Engineer: The target is an anti-sigma factor antagonist from an unclassified Streptomyces.

Target sequence: MAKKETKGTDQAVQAGLLSVVTTVDAGIRVVSPTGEIDQQTSEPLRQALDATAPPGPRVVADMSGVSFMDSTGINILIAAHRDLAEAGGWLRLAAPTGPVLHTIRLVGIDTVIDCHDTLRQALNT

Starting binder: MSIKEIIKKFKPDHPEEIEYAYKRFIKAAKEAGLNVDEEDYAEVMLILYARSSLEDFTEAFELIMELLEEKLKKNN

Predicted complex (target, then binder):
């Protein structure tokens, strides 16, 4: 017989080609979108980055699973950055790759939001 | 691929808005002293517009332009 599934208690939210998992590491909210961020898919990400969500306003967005991001995604990240800073926290990006990293660098998002090559680096800054 | 070649091939809904934004972005980036690869910038403009509304594209673009303009003020 096949092995039974294992279920975590993570809060996973999916909208079309995007799923978002939120975990907590030492009081830091780790928000991990996987898939494509656009107008159709973005609501779960916007909600996961909400500055008032538990455990507090210190957030790392793990971008390693994001394969596409357009202007909607940029607007969400900038708004979250501003809202989290106003709440006394911060937003950091971890491990963007491919065309997402290229966009972040070319448009200069990395001059506003701290970007790190790995999740571990973003958590240990 | 140049911005004009991208617009001709992909036929976005608002090509004049994309081209205008691109030209503003390139001009500001060069004035800020950035090393500009025009084809890379054109492809990024297409990605930014891709699946977003004109409103979302315009909002993101104005934020990007504010970042570049701050660099112009701090030029060293």
């Amino acid at each position: 017989m096949a092995k039974k599934e294992t279920k975590g208690t993570d809060q996973a939210v999916q909208a079309g080609l995007l799923s978002v998992v939120t975990t907590v590491d030492a009081g830091i909210r780790v928000v991990s979108p996987t898939g494509e961020i656009d107008q159709q898919t973005s609501e779960p990400l916007r909600q996961a980055l909400d500055a008032t969500a538990p455990p507090g306003p210190r957030v790392v967005a793990d971008m390693s699973g994001v394969s596409f991001m357009d202007s909607t995604g940029i607007n969400i990240l900038i708004a979250a950055h501003r809202d989290l800073a106003e709440a006394g926290g911060w937003l950091r990006l971890a491990a963007p790759t491919g065309p997402v990293l290229h966009t972040i660098r070319l448009v200069g998002i990395d001059t506003v939001i701290d970007c790190h090559d790995t999740l571990r680096q973003a958590l240990n800054t | 691929m140049s911005i004009k070649e991208i617009i001709k091939k992909f036929k976005p809904d608002h090509p004049e808005e994309i081209e205008y934004a691109y030209k503003r972005f390139i001009k500001a980036a060069k004035e800020a002293g950035l090393n500009v690869d025009e084809e890379d910038y054109a492809e990024v403009m297409l990605i930014l517009y891709a699946r977003s509304s004109l409103e979302d594209f315009t909002e993101a673009f104005e934020l990007i332009m504010e970042l570049l303009e701050e660099k112009l003020k701090k030029n060293n």

Analyst: All structures and binding effects here are model predictions, not experimental findings.

Engineer: What does D40Y+L48D+E59N do to the starting binder?

Analyst: It is predicted to weaken binding greatly, and no reliable complex emerges. In the baseline, binder Asp40 rests on the target's His102, Glu59 on its Asn75, and Leu48 on its Ile74 while hydrogen bonding to its Ser71. Burying a charge at 48 could be costly, though the three replacements can't be separated.

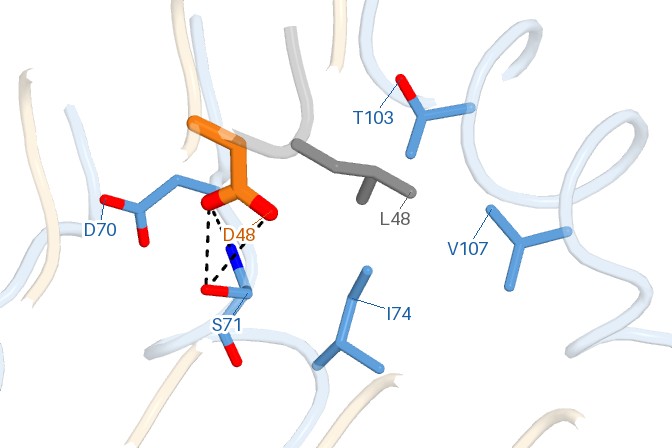
L48D near target Ser71 and Ile74, with the old side chain gray, the new one orange and target residues blue. Only one of the repeated predictions is pictured each time, with dashes for its possible hydrogen bonds; the description keeps to bonds found in a majority of the models.

Engineer: And R51H+D56Y?

Analyst: The pair is predicted to be very harmful, leaving the binder's placement uncertain. Binder Arg51, in helix 3, forms salt bridges with the target's Glu36 and Asp38, while Asp56, in helix 4, hydrogen bonds to its Thr72. Histidine is shorter than arginine and mostly neutral, so it probably can't sustain those bridges.

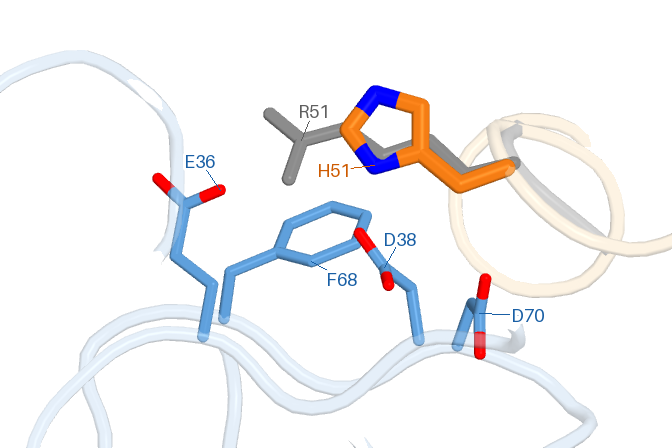
R51H beside target Glu36, Asp38, Phe68 and Asp70.

Engineer: How does F25M+L48T fare?

Analyst: Binding is predicted to weaken sharply. Binder Phe25, in helix 2, leans on the target's Val107, but methionine finds no lasting contact. Thr48 keeps the hydrogen bonds to target Ser71 yet no longer packs against Ile74. New hydrogen bonds from binder Ser52 apparently don't make up for the lost hydrophobic packing.

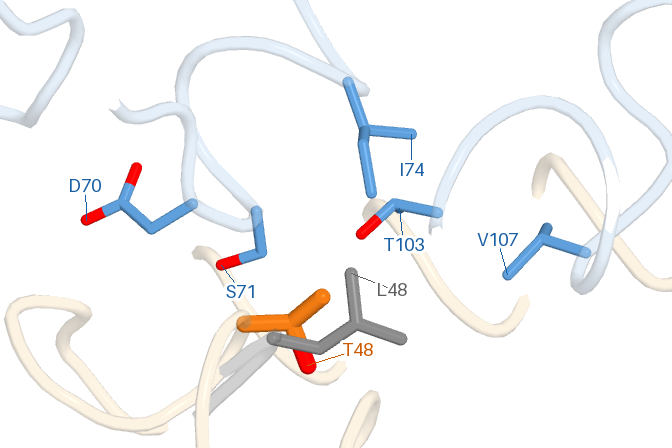
L48T among target Ser71, Ile74 and Val107.

Engineer: What about Y41V+I47D, both in helix 3?

Analyst: That is predicted to be very harmful, with no dependable docking. Binder Tyr41 lies against the target's Leu106, and Ile47 grazes its Phe68, Met69, Asp70 and Thr103. Valine has less reach than tyrosine, and aspartate brings charge to a partly oily patch. Either could be responsible.

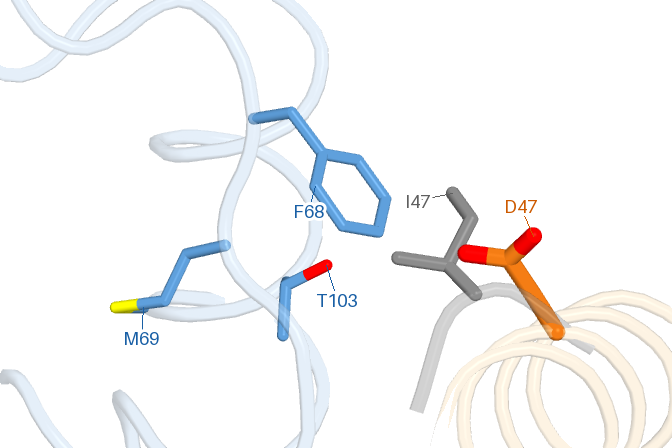
I47D near target Phe68, Met69 and Thr103.

Engineer: Suppose the replacements are I47D+S53P+D56E.

Analyst: They are predicted to weaken binding considerably. Binder Asp47 only brushes the target's Phe68, and Leu48 loses its hydrogen bonds to target Ser71. Yet Pro53, in a binder loop, settles against target Gln39, and Glu56 trades a hydrogen bond to target Thr72 for one to Asn75. Aspartate at 47 is a suspect, being shared with the previous variant.

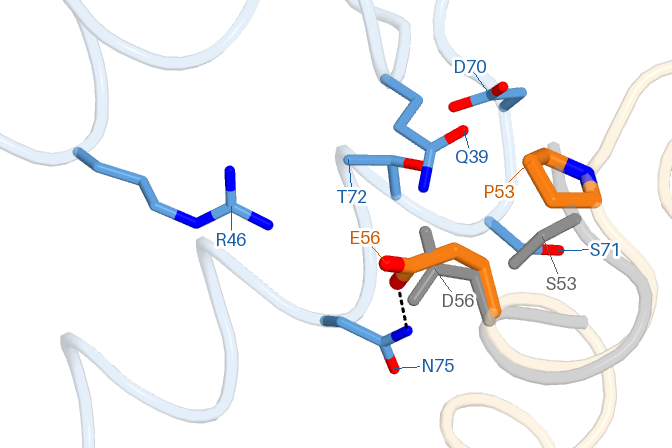
D56E and S53P with target Gln39, Ser71, Thr72 and Asn75.

Engineer: What happens with L48D+R51L+A60M?

Analyst: This variant is predicted to be highly harmful, and its position on the target is unresolved. It swaps the binder's hydrophobic Leu48 for a charge and removes the charge of Arg51. Binder Ala60 sits against the target's Ser71, where methionine may be too bulky.

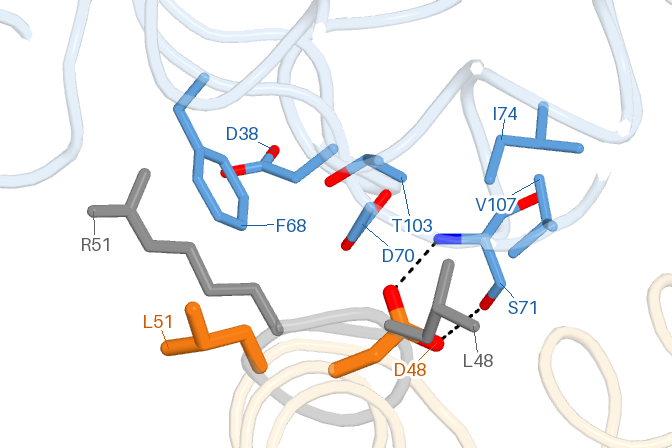
L48D and R51L near target Asp38, Phe68, Ser71 and Ile74.

Engineer: And the neighboring pair R51S+S52T?

Analyst: They are predicted to weaken binding severely, with no trustworthy complex. The backbones of binder Arg51 and Ser52 both hydrogen bond to the target's Asp70. Serine lacks arginine's charge and its reach across target Phe68, while threonine's branch could crowd the loop.

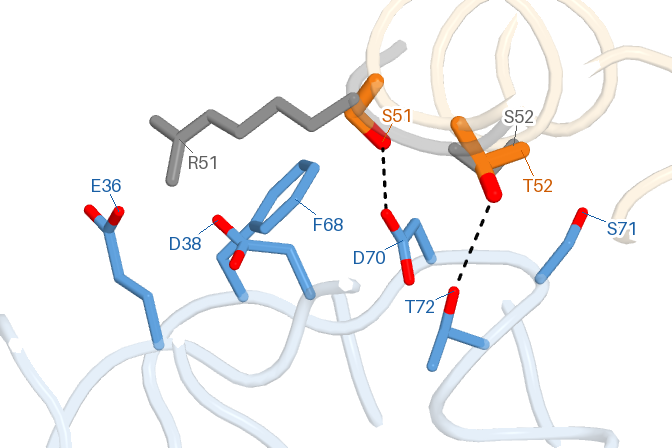
R51S and S52T beside target Glu36, Asp38, Phe68 and Asp70.

Engineer: Where does F25L+E59N land?

Analyst: It is predicted to be harmful, though less drastically. Binder Asn59 keeps its packing on the target's Asn75 and adds a hydrogen bond. However, Leu25 only skims target Val107, and Leu48 slips off target Ile74. Binder Ile64 picks up that residue, so the contacts don't fully explain the decline.

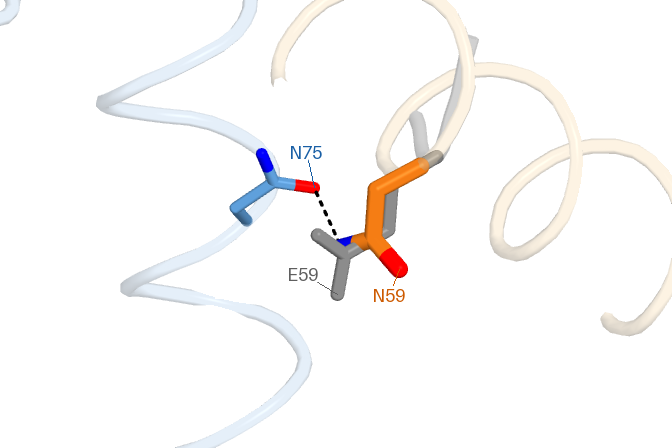
E59N next to target Asn75.

Engineer: What comes of R51L+L63T?

Analyst: Binding is predicted to weaken a great deal, and no convincing arrangement appears. Leucine at binder position 51 could still cover the target's Phe68 but cannot pair with its acids. Threonine also offers target Ile78 less hydrophobic surface than binder Leu63 does.

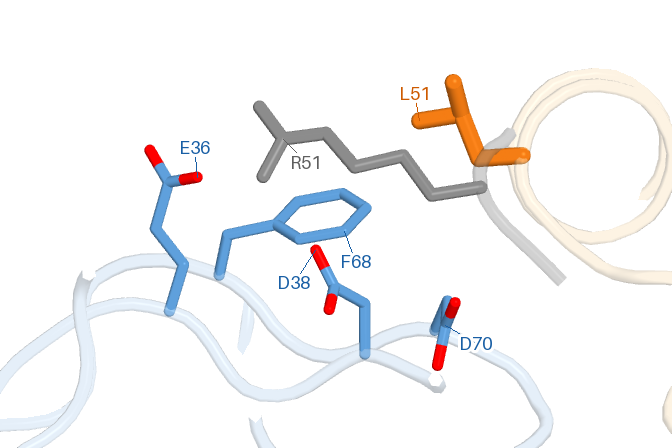
R51L facing target Glu36, Asp38, Phe68 and Asp70.

Engineer: How about F25N+D40E+D56E?

Analyst: This is predicted to strengthen binding greatly, and it becomes the baseline. Binder Glu40 packs against the target's Leu106, whereas aspartate met His102. The longer Glu56 rests on target Thr72 and gains a hydrogen bond to Asn75. Asn25 makes no stable contact, but binder Tyr41 now reaches target Val107 and Leu34 meets Gly108.

Leu48 loses its hydrogen bonds to target Ser71, so those look dispensable. The longer acids may let the binder seat better, but no replacement earns the credit alone, and D56E also appears in a much poorer variant.

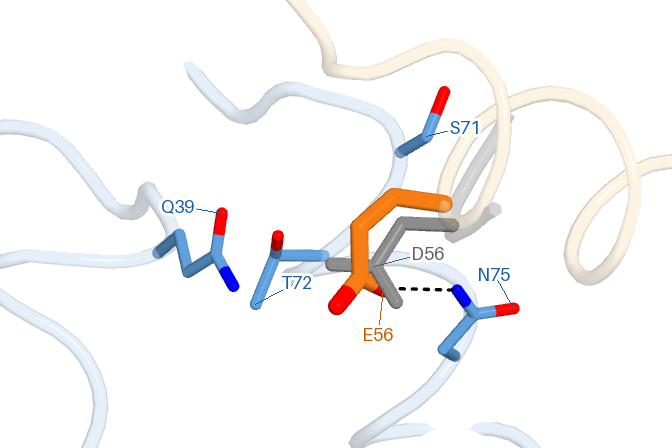
D56E among target Gln39, Ser71, Thr72 and Asn75.

Engineer: From that baseline, what does V44M+E56Q do?

Analyst: It is predicted to be strongly harmful. Binder Met44 keeps valine's contacts with the target's Thr103 and Leu106 and adds Val107, which Tyr41 loses. Neutral Gln56 hydrogen bonds to target Thr72 and retains only the backbone bond to Asn75. Extra bulk at 44 or the missing charge at 56 may disturb the fit.

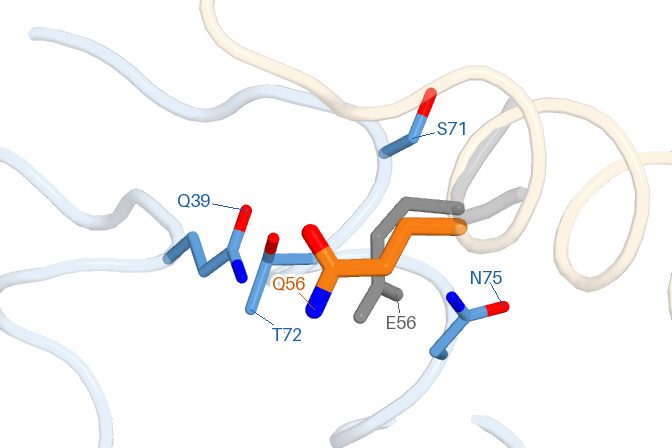
E56Q with target Gln39, Ser71, Thr72 and Asn75.

Engineer: And R51L+F57W+L67I?

Analyst: The trio is predicted to weaken binding heavily, leaving no credible docked structure. It removes binder Arg51's salt bridge to the target's Glu36, enlarges a ring that only grazes target Ser71, and reshapes Leu67, which nestles against target Ile78 and Val112. The lost bridge is a plausible cause, given the other variants at 51.

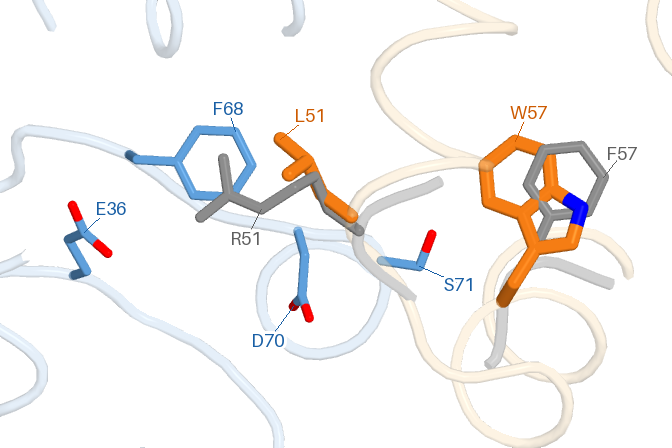
R51L and F57W, with the variant laid onto the earlier design's pose, near target Glu36, Phe68, Asp70 and Ser71.

Engineer: What is the effect of E56R+E70D?

Analyst: Together they are predicted to be very harmful. Binder Arg56 keeps just the backbone hydrogen bond to the target's Asn75 and leaves Thr72. Further along helix 4, Glu70 forms a salt bridge with target Arg82, which the shorter aspartate hardly reaches. Both losses could matter.

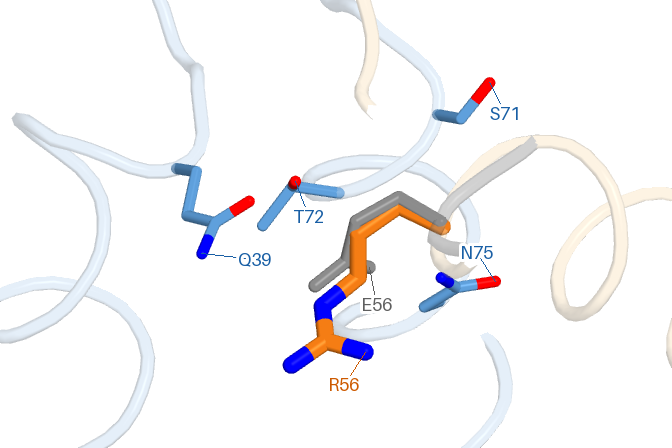
E56R near target Ser71, Thr72 and Asn75.

Engineer: And D37S+E56K?

Analyst: Binding is predicted to weaken substantially. Binder Asp37, in a loop, only skims the target's Leu106, and serine has no persistent contact. Lys56, like arginine, holds only the backbone bond to target Asn75, and binder Ser52 loses its hydrogen bonds to target Ser71. A positive charge seems ill suited to 56, perhaps because it can't accept a hydrogen bond as glutamate can.

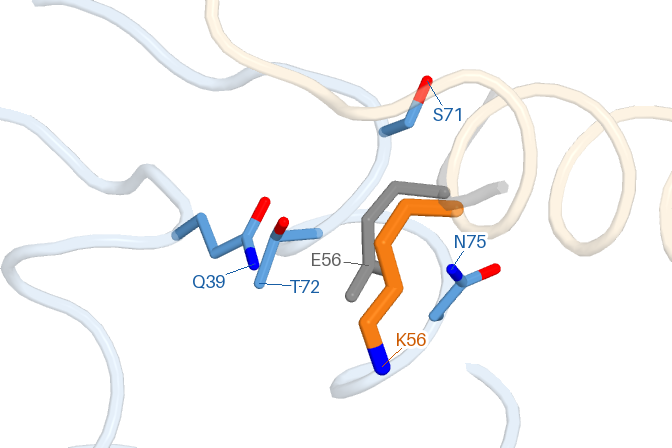
E56K near target Ser71, Thr72 and Asn75.

Engineer: How does D37E+R51F+E59W compare?

Analyst: It is predicted to be highly harmful. None of the new side chains stays in touch with the target. Binder position 51 gives up target Glu36 and Phe68, position 59 leaves target Asn75, and Tyr41 comes off target Val107. Aromatic rings appear to be poor substitutes for these flexible, charged residues.

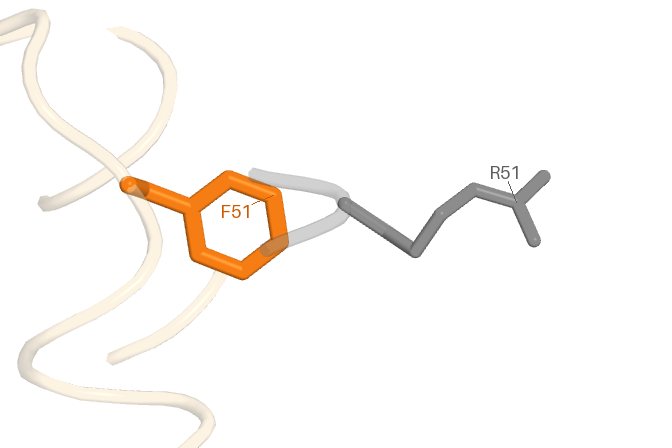
R51F, with the old binder laid onto the new pose and no target residue close enough to be drawn.

Engineer: What about S53P+L63N?

Analyst: The pair is predicted to be clearly helpful and is carried forward. Binder Pro53 packs against the target's Gln39, which serine only brushed, and neighboring Ser52 gains packing on target Asp70 and Ser71. Proline may steady this loop. Binder Asn63 keeps leucine's contact with target Ile78 and hydrogen bonds to Asn75, so an amide seems to suit this half-polar spot. Neither replacement is isolated.

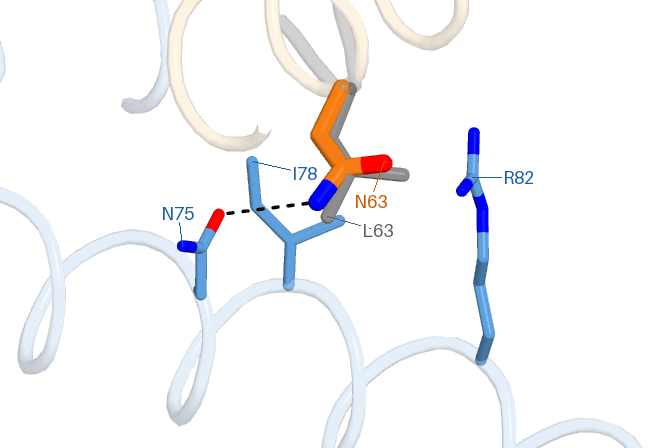
L63N beside target Asn75, Ile78 and Arg82.

Engineer: Which design is best overall?

Analyst: That one, carrying F25N+D40E+S53P+D56E+L63N. It is predicted to bind far more strongly than the start, with a confidently modelled interface.

Final binder: MSIKEIIKKFKPDHPEEIEYAYKRNIKAAKEAGLNVDEEEYAEVMLILYARSPLEEFTEAFENIMELLEEKLKKNN

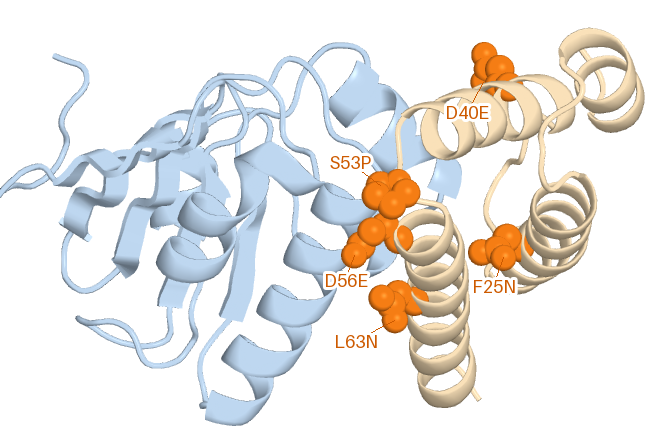
The whole final complex, with the target pale blue, the binder pale orange and side chains that differ from the start as orange spheres.

Engineer: So what does this target want from a binder?

Analyst: The predictions favor hydrophobic side chains at binder positions 41, 44, 47, 48, 64 and 67, covering the target's Phe68, Ile74, Ile78, Thr103, Leu106, Val107 and Val112. Around these, they favor Arg51 paired with target Glu36, Glu40 against Leu106, and a Ser52–Pro53 loop against target Ser71 and Gln39. In helix 4, they favor Glu56 and Asn63 hydrogen bonding to target Asn75, a small residue at 60, and glutamate within reach of target Arg82, supplied by Glu66 in the final design.

They disfavor replacing Arg51, putting aspartate at 47 or 48, and placing a positive or neutral side chain at 56. Every variant combines replacements, so these preferences are inferred from patterns and remain unproven for any single position.